The target was an acyl carrier protein from Flavobacteriaceae, with this sequence: METEERYQKLKEIIKIYLPEDVSILEVTNESHFINELNINSANLVDIVLDVEDAFDITLENEDMDQMLTVNDALQIIQNKLDAK

The starting antibody Fv, with its heavy chain (HC) and light chain (LC) each numbered sequentially, was: VH: EVQLVESGPGLVKPSETLSLTCTVSRFKIEDFVFTWIRQPPGKGLEWIGGIYGSGSTYYSSWAKSRVTISVDTSKNQFSLKLSSVTAADTAVYYCARPYSGGGGGPNTRLLWGQGTLVTVSS VL: DIQMTQSPSSLSASVGDRVTITCQSIKSYSDYRVGWYQQKPGKAPKLLIYEDDILKSGVPSRFSGSGSGTDFTLTISSLQPEDFATYYCAGKGSDSPSWTFGQGTKVEIK

Computed backbone of the complex, before any changes:
Amino acid sequence: METEERYQKLKEIIKIYLPEDVSILEVTNESHFINELNINSANLVDIVLDVEDAFDITLENEDMDQMLTVNDALQIIQNKLDAK
Amino acid sequence: EVQLVESGPGLVKPSETLSLTCTVSRFKIEDFVFTWIRQPPGKGLEWIGGIYGSGSTYYSSWAKSRVTISVDTSKNQFSLKLSSVTAADTAVYYCARPYSGGGGGPNTRLLWGQGTLVTVSS
Amino acid sequence: DIQMTQSPSSLSASVGDRVTITCQSIKSYSDYRVGWYQQKPGKAPKLLIYEDDILKSGVPSRFSGSGSGTDFTLTISSLQPEDFATYYCAGKGSDSPSWTFGQGTKVEIK
Repeated sequence: METEERYQKLKEIIKIYLPEDVSILEVTNESHFINELNINSANLVDIVLDVEDAFDITLENEDMDQMLTVNDALQIIQNKLDAK
Repeated sequence: EVQLVESGPGLVKPSETLSLTCTVSRFKIEDFVFTWIRQPPGKGLEWIGGIYGSGSTYYSSWAKSRVTISVDTSKNQFSLKLSSVTAADTAVYYCARPYSGGGGGPNTRLLWGQGTLVTVSS
Repeated sequence: DIQMTQSPSSLSASVGDRVTITCQSIKSYSDYRVGWYQQKPGKAPKLLIYEDDILKSGVPSRFSGSGSGTDFTLTISSLQPEDFATYYCAGKGSDSPSWTFGQGTKVEIK
């Protein structure tokens, strides 16, 4: 899966959970889910479930603990795709 | 990985209490809302009621008098008790969790457990 | 409790047919939304469409949802053999923790 396709799929998932006052246009690779995008811990759990479904991968608890930024998520997704 | 698993006796005698537990994995129960749904054999889905992680409960109109839903945060579980059962209470029972919404309208997605058949029979 | 009327209760169709299933609430709520679920025997319901018209990831594009207010529609543009199932609408408003299910539509392939 190409880097841009992976990024767009992740952004479509993130958009579902953004608060009304945060635009998808403000999201960058460095964006922090909790601290900058105001995505709470419950929403982050649901992002993980949607990511697993969209990419046909399985995330471990350790992966979820390390998923702090958009780039972290992209890297975790790529690592799981490579391991398939 | 399965995130919601129903457990409990598959057979309950009439007039007794049906008791089920939903064990939650991969997320903390106190962060979410949970619900119970049932489906009698060959029939449609029927909403029973739900509970917030805080312990606040809500029930369908038919469930109010017979149903108690509770949480045990130390075990990451929530439960259903349905009193005074009859054959009409035979159904597959599902625990489910609504997805959390962002800032938009209500979220109509449910994360479903696998379901467990409970038969009410002598 | 909000009531949803789903129609038809069953239908028979051929592979390739366009199938339309409707769900109607008795009252109009400005913030009421519908999801559509597919259920095969012995399995939990599977989400197809949420928030009236958003296709869940991995669901074939032949499925679509539409509607608002009191009237909601699930459409299968070209029925496939794997689409033989029972379909449910599920409604929820932001003002109520309650869930409402239509009574289901059984789709049988001729």

All structures and binding effects here were computed rather than measured.

The first design replaced R with I at HC position 109, in CDR-H3, where the arginine hydrogen-bonded to the target's Y17 and formed a salt bridge with its D50. The prediction was for lower affinity. The complex could no longer be modeled reliably, probably because isoleucine can supply neither interaction. The starting sequence was kept.

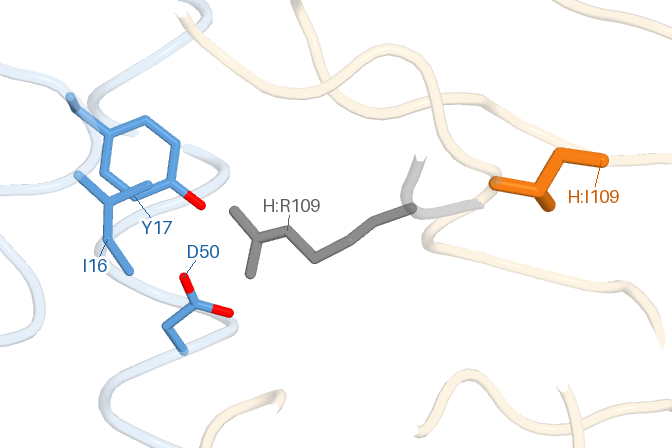
R to I at HC position 109 near target I16, Y17 and D50, with the old side chain gray, the new one orange and target residues blue. Each close-up shows one of several predicted models, with close polar atoms joined by dashes; the text follows the consensus of the predictions, so the two can differ.

Next came D to Q at HC position 31 (CDR-H1), with K to R at LC position 56 and S to A at LC position 57 (both CDR-L2). The aspartate had grazed target A42, the lysine had paired with D53, and the serine had brushed D53 and A54. With these replacements, predicted affinity stayed about where it was. HC Q31 hydrogen-bonded to target S41 and HC G103 gained a backbone bond with L18, but LC R56 lost the salt bridge and LC A57 made no lasting contact. Gains and losses may have canceled, and the set was not kept.

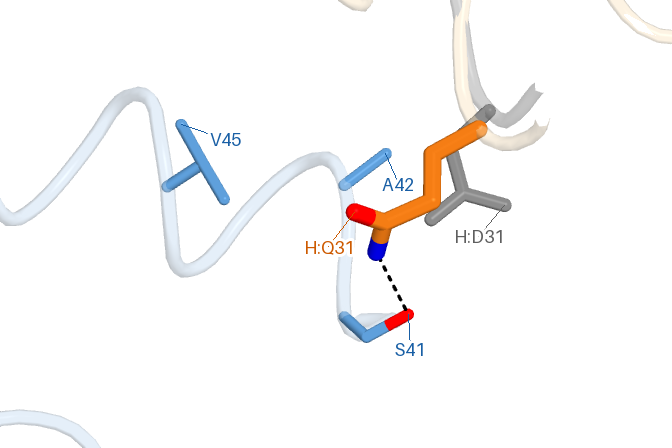
D to Q at HC position 31, with target S41, A42 and V45.

The third design changed D to N at HC position 31, where the aspartate only skimmed target A42. This variant was predicted to roughly preserve affinity. Asparagine made the same faint contact, suggesting that charge mattered little at this edge. The starting sequence remained the best design so far.

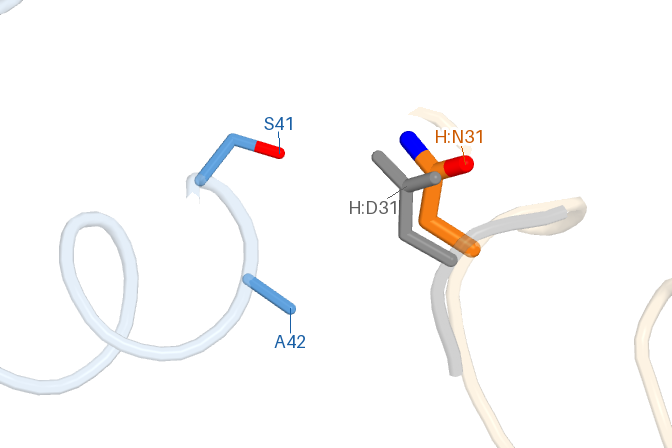
D to N at HC position 31, with target S41 and A42.

Then came Y to L at HC position 99 and G to S at HC position 101, both in CDR-H3, with Y to L at LC position 32 in CDR-L1. HC Y99 had rested against target D46 and L49, HC G101 had grazed N43, and LC Y32 had no stable contact. Together they pushed predicted binding downward. No dependable placement emerged, and the set was dropped. Losing the broad ring at HC 99 was the likeliest cause, though it was not tested separately.

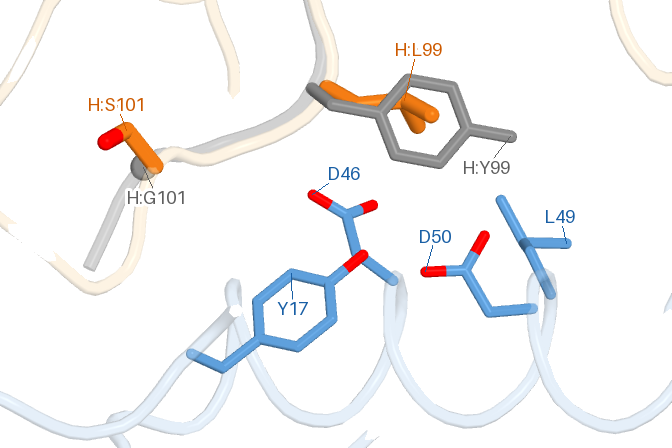
Y to L at HC position 99 and G to S at HC position 101, with target Y17, D46, L49 and D50.

The next design modeled F to L at HC position 27, in CDR-H1, whose ring lay against the target's helical V45. It appeared to impair predicted binding severely and was discarded. The binding arrangement became uncertain. Leucine is also hydrophobic, so the ring's size and flat shape probably mattered, either for covering the valine or for supporting the loop.

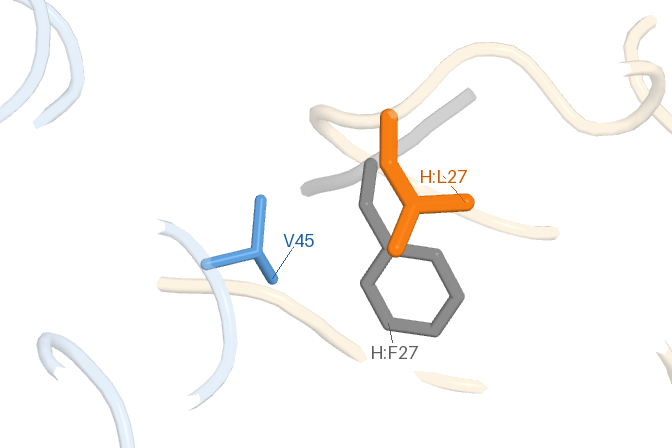
F to L at HC position 27, with target V45.

In the same loop, F to I at HC position 32 replaced a ring that covered target A42 and V45. The prediction was for reduced affinity, so the phenylalanine stayed. The model gave no trustworthy complex. A shorter, β-branched side chain presumably could not span those two small residues on the helix.

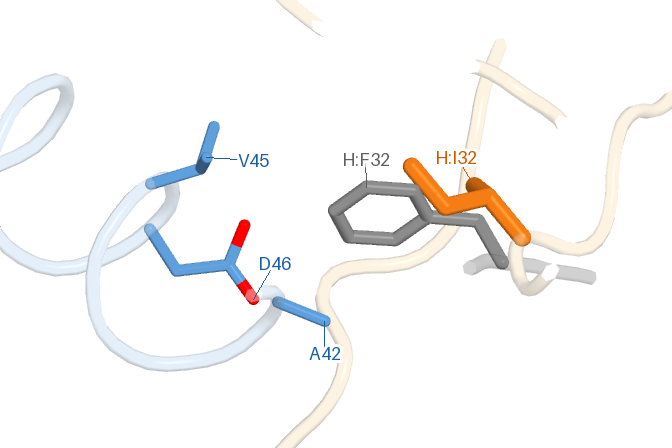
F to I at HC position 32, with target A42, V45 and D46.

The seventh design combined F to Y at HC position 34 (CDR-H1), G to Q at HC position 101 and G to L at LC position 93 (CDR-L3). Of the old residues, only HC G101 reached the target, lightly, at N43. With this set, predicted affinity rose, making it the best design so far. HC Q101 brushed target I16, Y17 and N43, while the other two stayed off the interface. The HC G102 backbone now hydrogen-bonded to the backbone of I16, and the HC G104 backbone to E20. The glycine-rich CDR-H3 may have settled against the target, though no single replacement could take the credit.

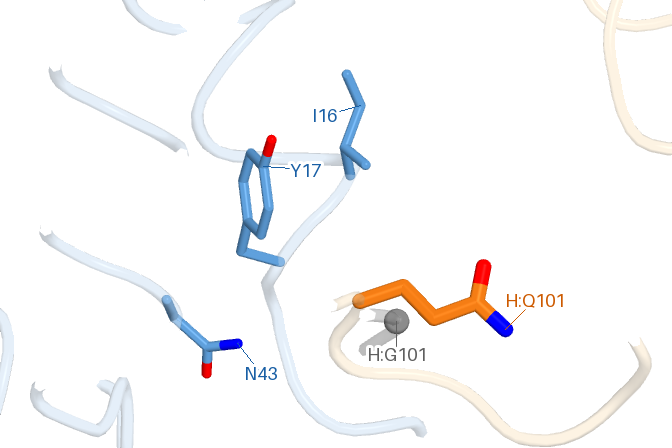
G to Q at HC position 101, with target I16, Y17 and N43.

On that background came F to D at HC position 27, G to N at HC position 102 and R to N at HC position 109. The old residues had engaged target V45, the I16 backbone, and Y17 and D50, respectively. The variant was predicted to lower affinity sharply and was dropped. HC D27 hardly reached V45, HC N109 lost contact, and HC N102 bonded to the L18 backbone instead. The bonds from HC S100 to target D46 and from HC G104 to E20 also went. HC R26 gained packing with target M64, and LC K56 a salt bridge with D50, but these apparently could not offset losing the ring and the arginine.

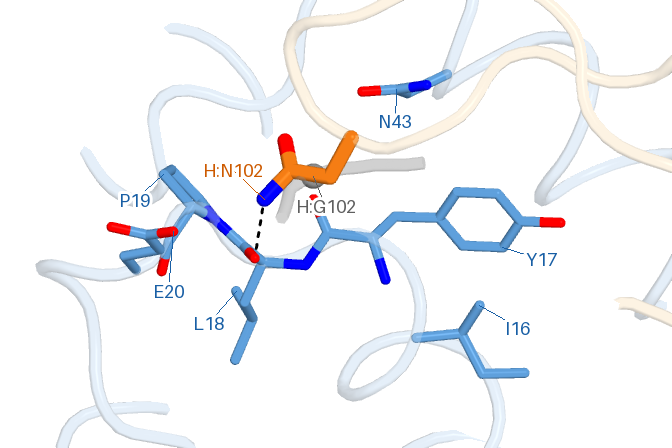
G to N at HC position 102, with target I16, Y17, L18, P19, E20 and N43.

Three LC replacements followed: Y to F at position 32, Y to W at framework position 50 and S to P at position 98 in CDR-L3. Only LC Y50 had touched the target, glancing off I16. The set moved predicted binding upward and became the best design so far. LC W50 packed against I16, the other two made no persistent contact, and the HC G104 bond to target E20 disappeared. The larger indole covering a hydrophobic side chain was the most plausible explanation, although indirect help from the others could not be excluded.

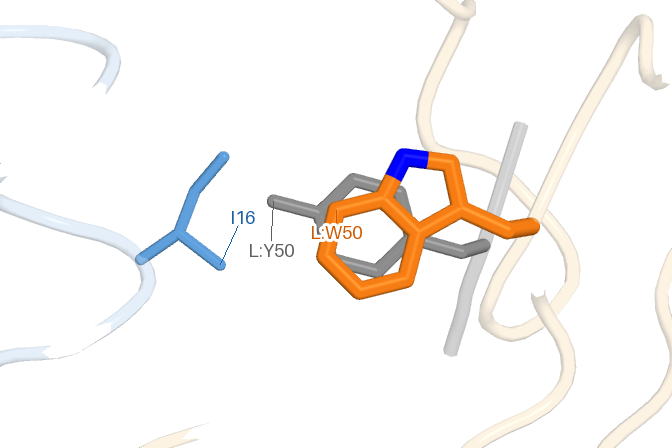
Y to W at LC position 50, with target I16.

The tenth design modeled R to G at HC position 97 (CDR-H3), Y to R at HC position 99 and S to P at LC position 57. HC R97 had formed a salt bridge with target D46, HC Y99 had lain against D46 and L49, and LC S57 had skimmed D53 and A54. Predicted binding was badly impaired, and the set was discarded. The antibody could not be placed with any certainty, plausibly because D46 had lost both its charge partner and the neighboring ring.

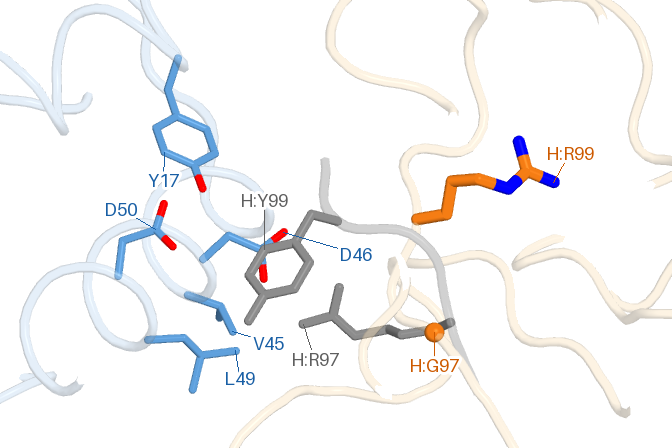
Y to R at HC position 99 and R to G at HC position 97, laid onto the earlier design's pose, with target Y17, V45, D46, L49 and D50.

Next was N to S at HC position 107, a CDR-H3 residue with no stable target contact. The prediction was for enhanced affinity, and this became the best design so far. Serine stayed clear of the target too, so the contacts did not explain the gain. An effect on loop shape was one possibility.

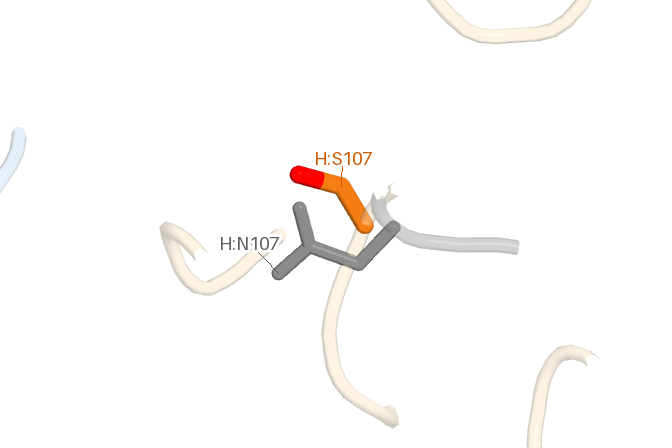
N to S at HC position 107, with no target residue close enough to be drawn.

Then came R to T at HC position 26 (CDR-H1), F to P at HC position 32 and S to D at LC position 57. The arginine had paired with target E52 and hydrogen-bonded to the L59 backbone, the ring by now covered A42, V45 and D46, and the serine grazed D53. With these replacements, predicted affinity fell steeply, and they were not kept. No reliable complex was found. Any of them could have contributed, since threonine lacks arginine's reach and charge, proline constrains the loop, and aspartate would sit near an acidic residue.

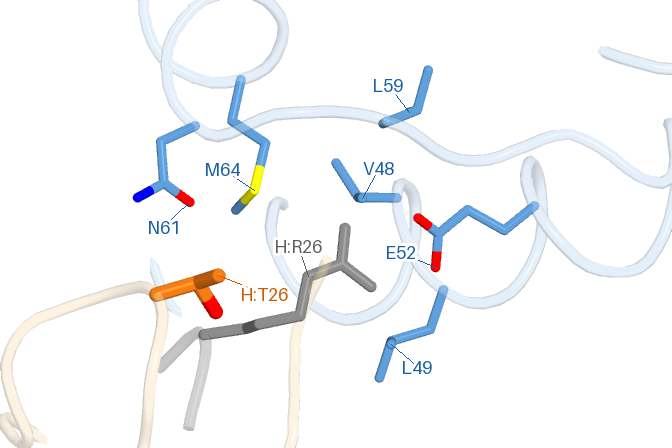
R to T at HC position 26, with target V48, L49, E52, L59, N61 and M64.

Another design changed Y to Q at HC position 99, S to A at HC position 100 and R to Y at HC position 109. The tyrosine had contacted target D46 and L49, and the arginine Y17 and D50. The serine had hydrogen-bonded to N43 and D46, also using its backbone for the latter. This variant was predicted to have much lower affinity and was dropped. Its placement was uncertain, probably because CDR-H3 had lost a ring, a hydroxyl and a positive charge at once.

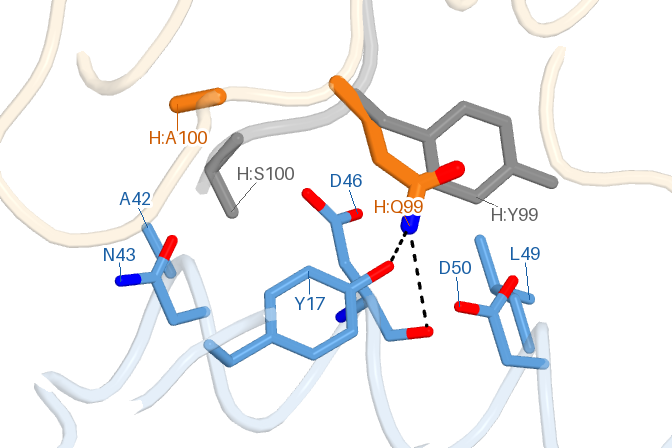
Y to Q at HC position 99 and S to A at HC position 100, with target Y17, A42, N43, D46, L49 and D50.

The following design made F to Y at HC position 32, R to K at HC position 97 and Y to R at HC position 99. All three old residues had met target D46, with HC F32 also covering A42 and V45, and HC Y99 covering L49. The combination drove predicted binding far downward and was set aside. Yet HC K97 kept the salt bridge, and HC R99 paired with D46 and D50, bonded to the D46 backbone and packed against D46 and L49. HC Y32 retreated to A42, hydrogen-bonding to its backbone, while HC F27 gained contact with D46 and L49. The contacts did not readily explain the loss, though the cost of burying polar groups and poorer coverage of V45 may have outweighed the new bonds.

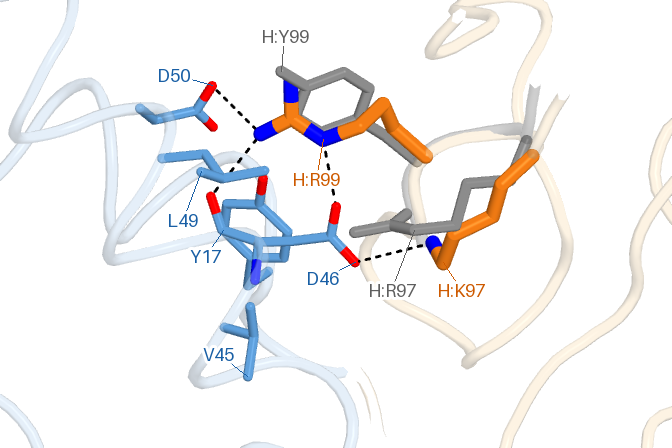
Y to R at HC position 99 and R to K at HC position 97, with target Y17, V45, D46, L49 and D50.

Also modeled were Y to I at HC position 99, Q to S at HC position 101 and S to A at LC position 94 (CDR-L3). The tyrosine had spanned target D46 and L49, the glutamine had brushed I16, Y17 and N43, and the serine had no steady partner. The set greatly weakened predicted binding and was not kept. HC I99 held D46 but lost L49, HC S101 only grazed I16, and LC A94 stayed off the target. HC F32 also lost D46. The smaller side chains probably left the helix less well covered.

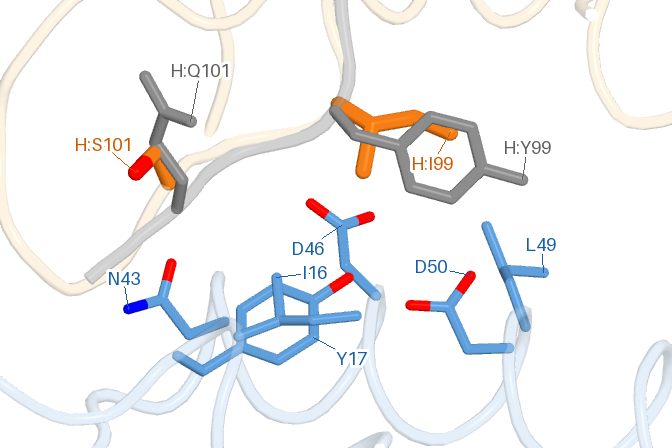
Y to I at HC position 99 and Q to S at HC position 101, with target I16, Y17, N43, D46, L49 and D50.

The best design overall was the eleventh, which also carried the replacements from the seventh and ninth and was predicted to bind far better than the start: VH: EVQLVESGPGLVKPSETLSLTCTVSRFKIEDFVYTWIRQPPGKGLEWIGGIYGSGSTYYSSWAKSRVTISVDTSKNQFSLKLSSVTAADTAVYYCARPYSQGGGGPSTRLLWGQGTLVTVSS VL: DIQMTQSPSSLSASVGDRVTITCQSIKSYSDFRVGWYQQKPGKAPKLLIWEDDILKSGVPSRFSGSGSGTDFTLTISSLQPEDFATYYCAGKLSDSPPWTFGQGTKVEIK

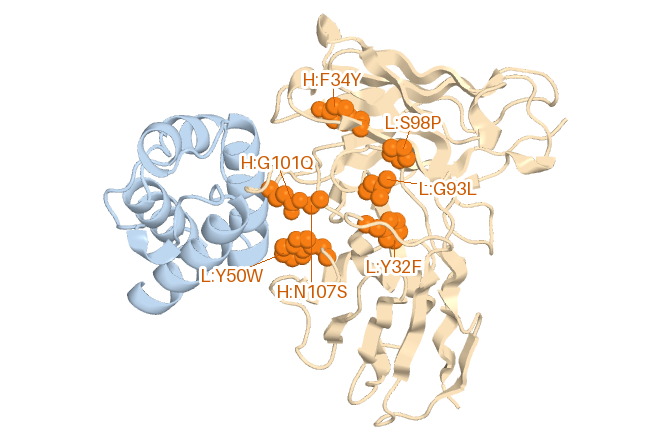
The whole final complex, with the target pale blue, the binder pale orange and side chains that differ from the start as orange spheres.

For this target, the predictions favored aromatic rings over the hydrophobic parts of the A42 to D53 helix, with positive charges meeting its acids. Phenylalanines at HC 27 and 32 covered target A42 and V45, and HC Y99 lay across D46 and L49, with framework HC Q3 also against L49. Arginines at HC 26, 97 and 109 paired with target E52, D46 and D50, respectively, and LC K56 with D53, while the small hydroxyl side chain of HC S100 suited N43 and D46. Single replacements supported HC F27, F32 and R109 most directly. The evidence for the rest came from contacts and combined changes.

The predicted gains came around that core, with tryptophan at LC 50 and the HC G102 backbone engaging target I16, glutamine at HC 101, and serine at HC 107 away from the target. HC 31 tolerated neutral amides. The predictions argued against trading the core rings for aliphatic or polar side chains, or removing the arginines, even when new hydrogen bonds and salt bridges appeared in exchange.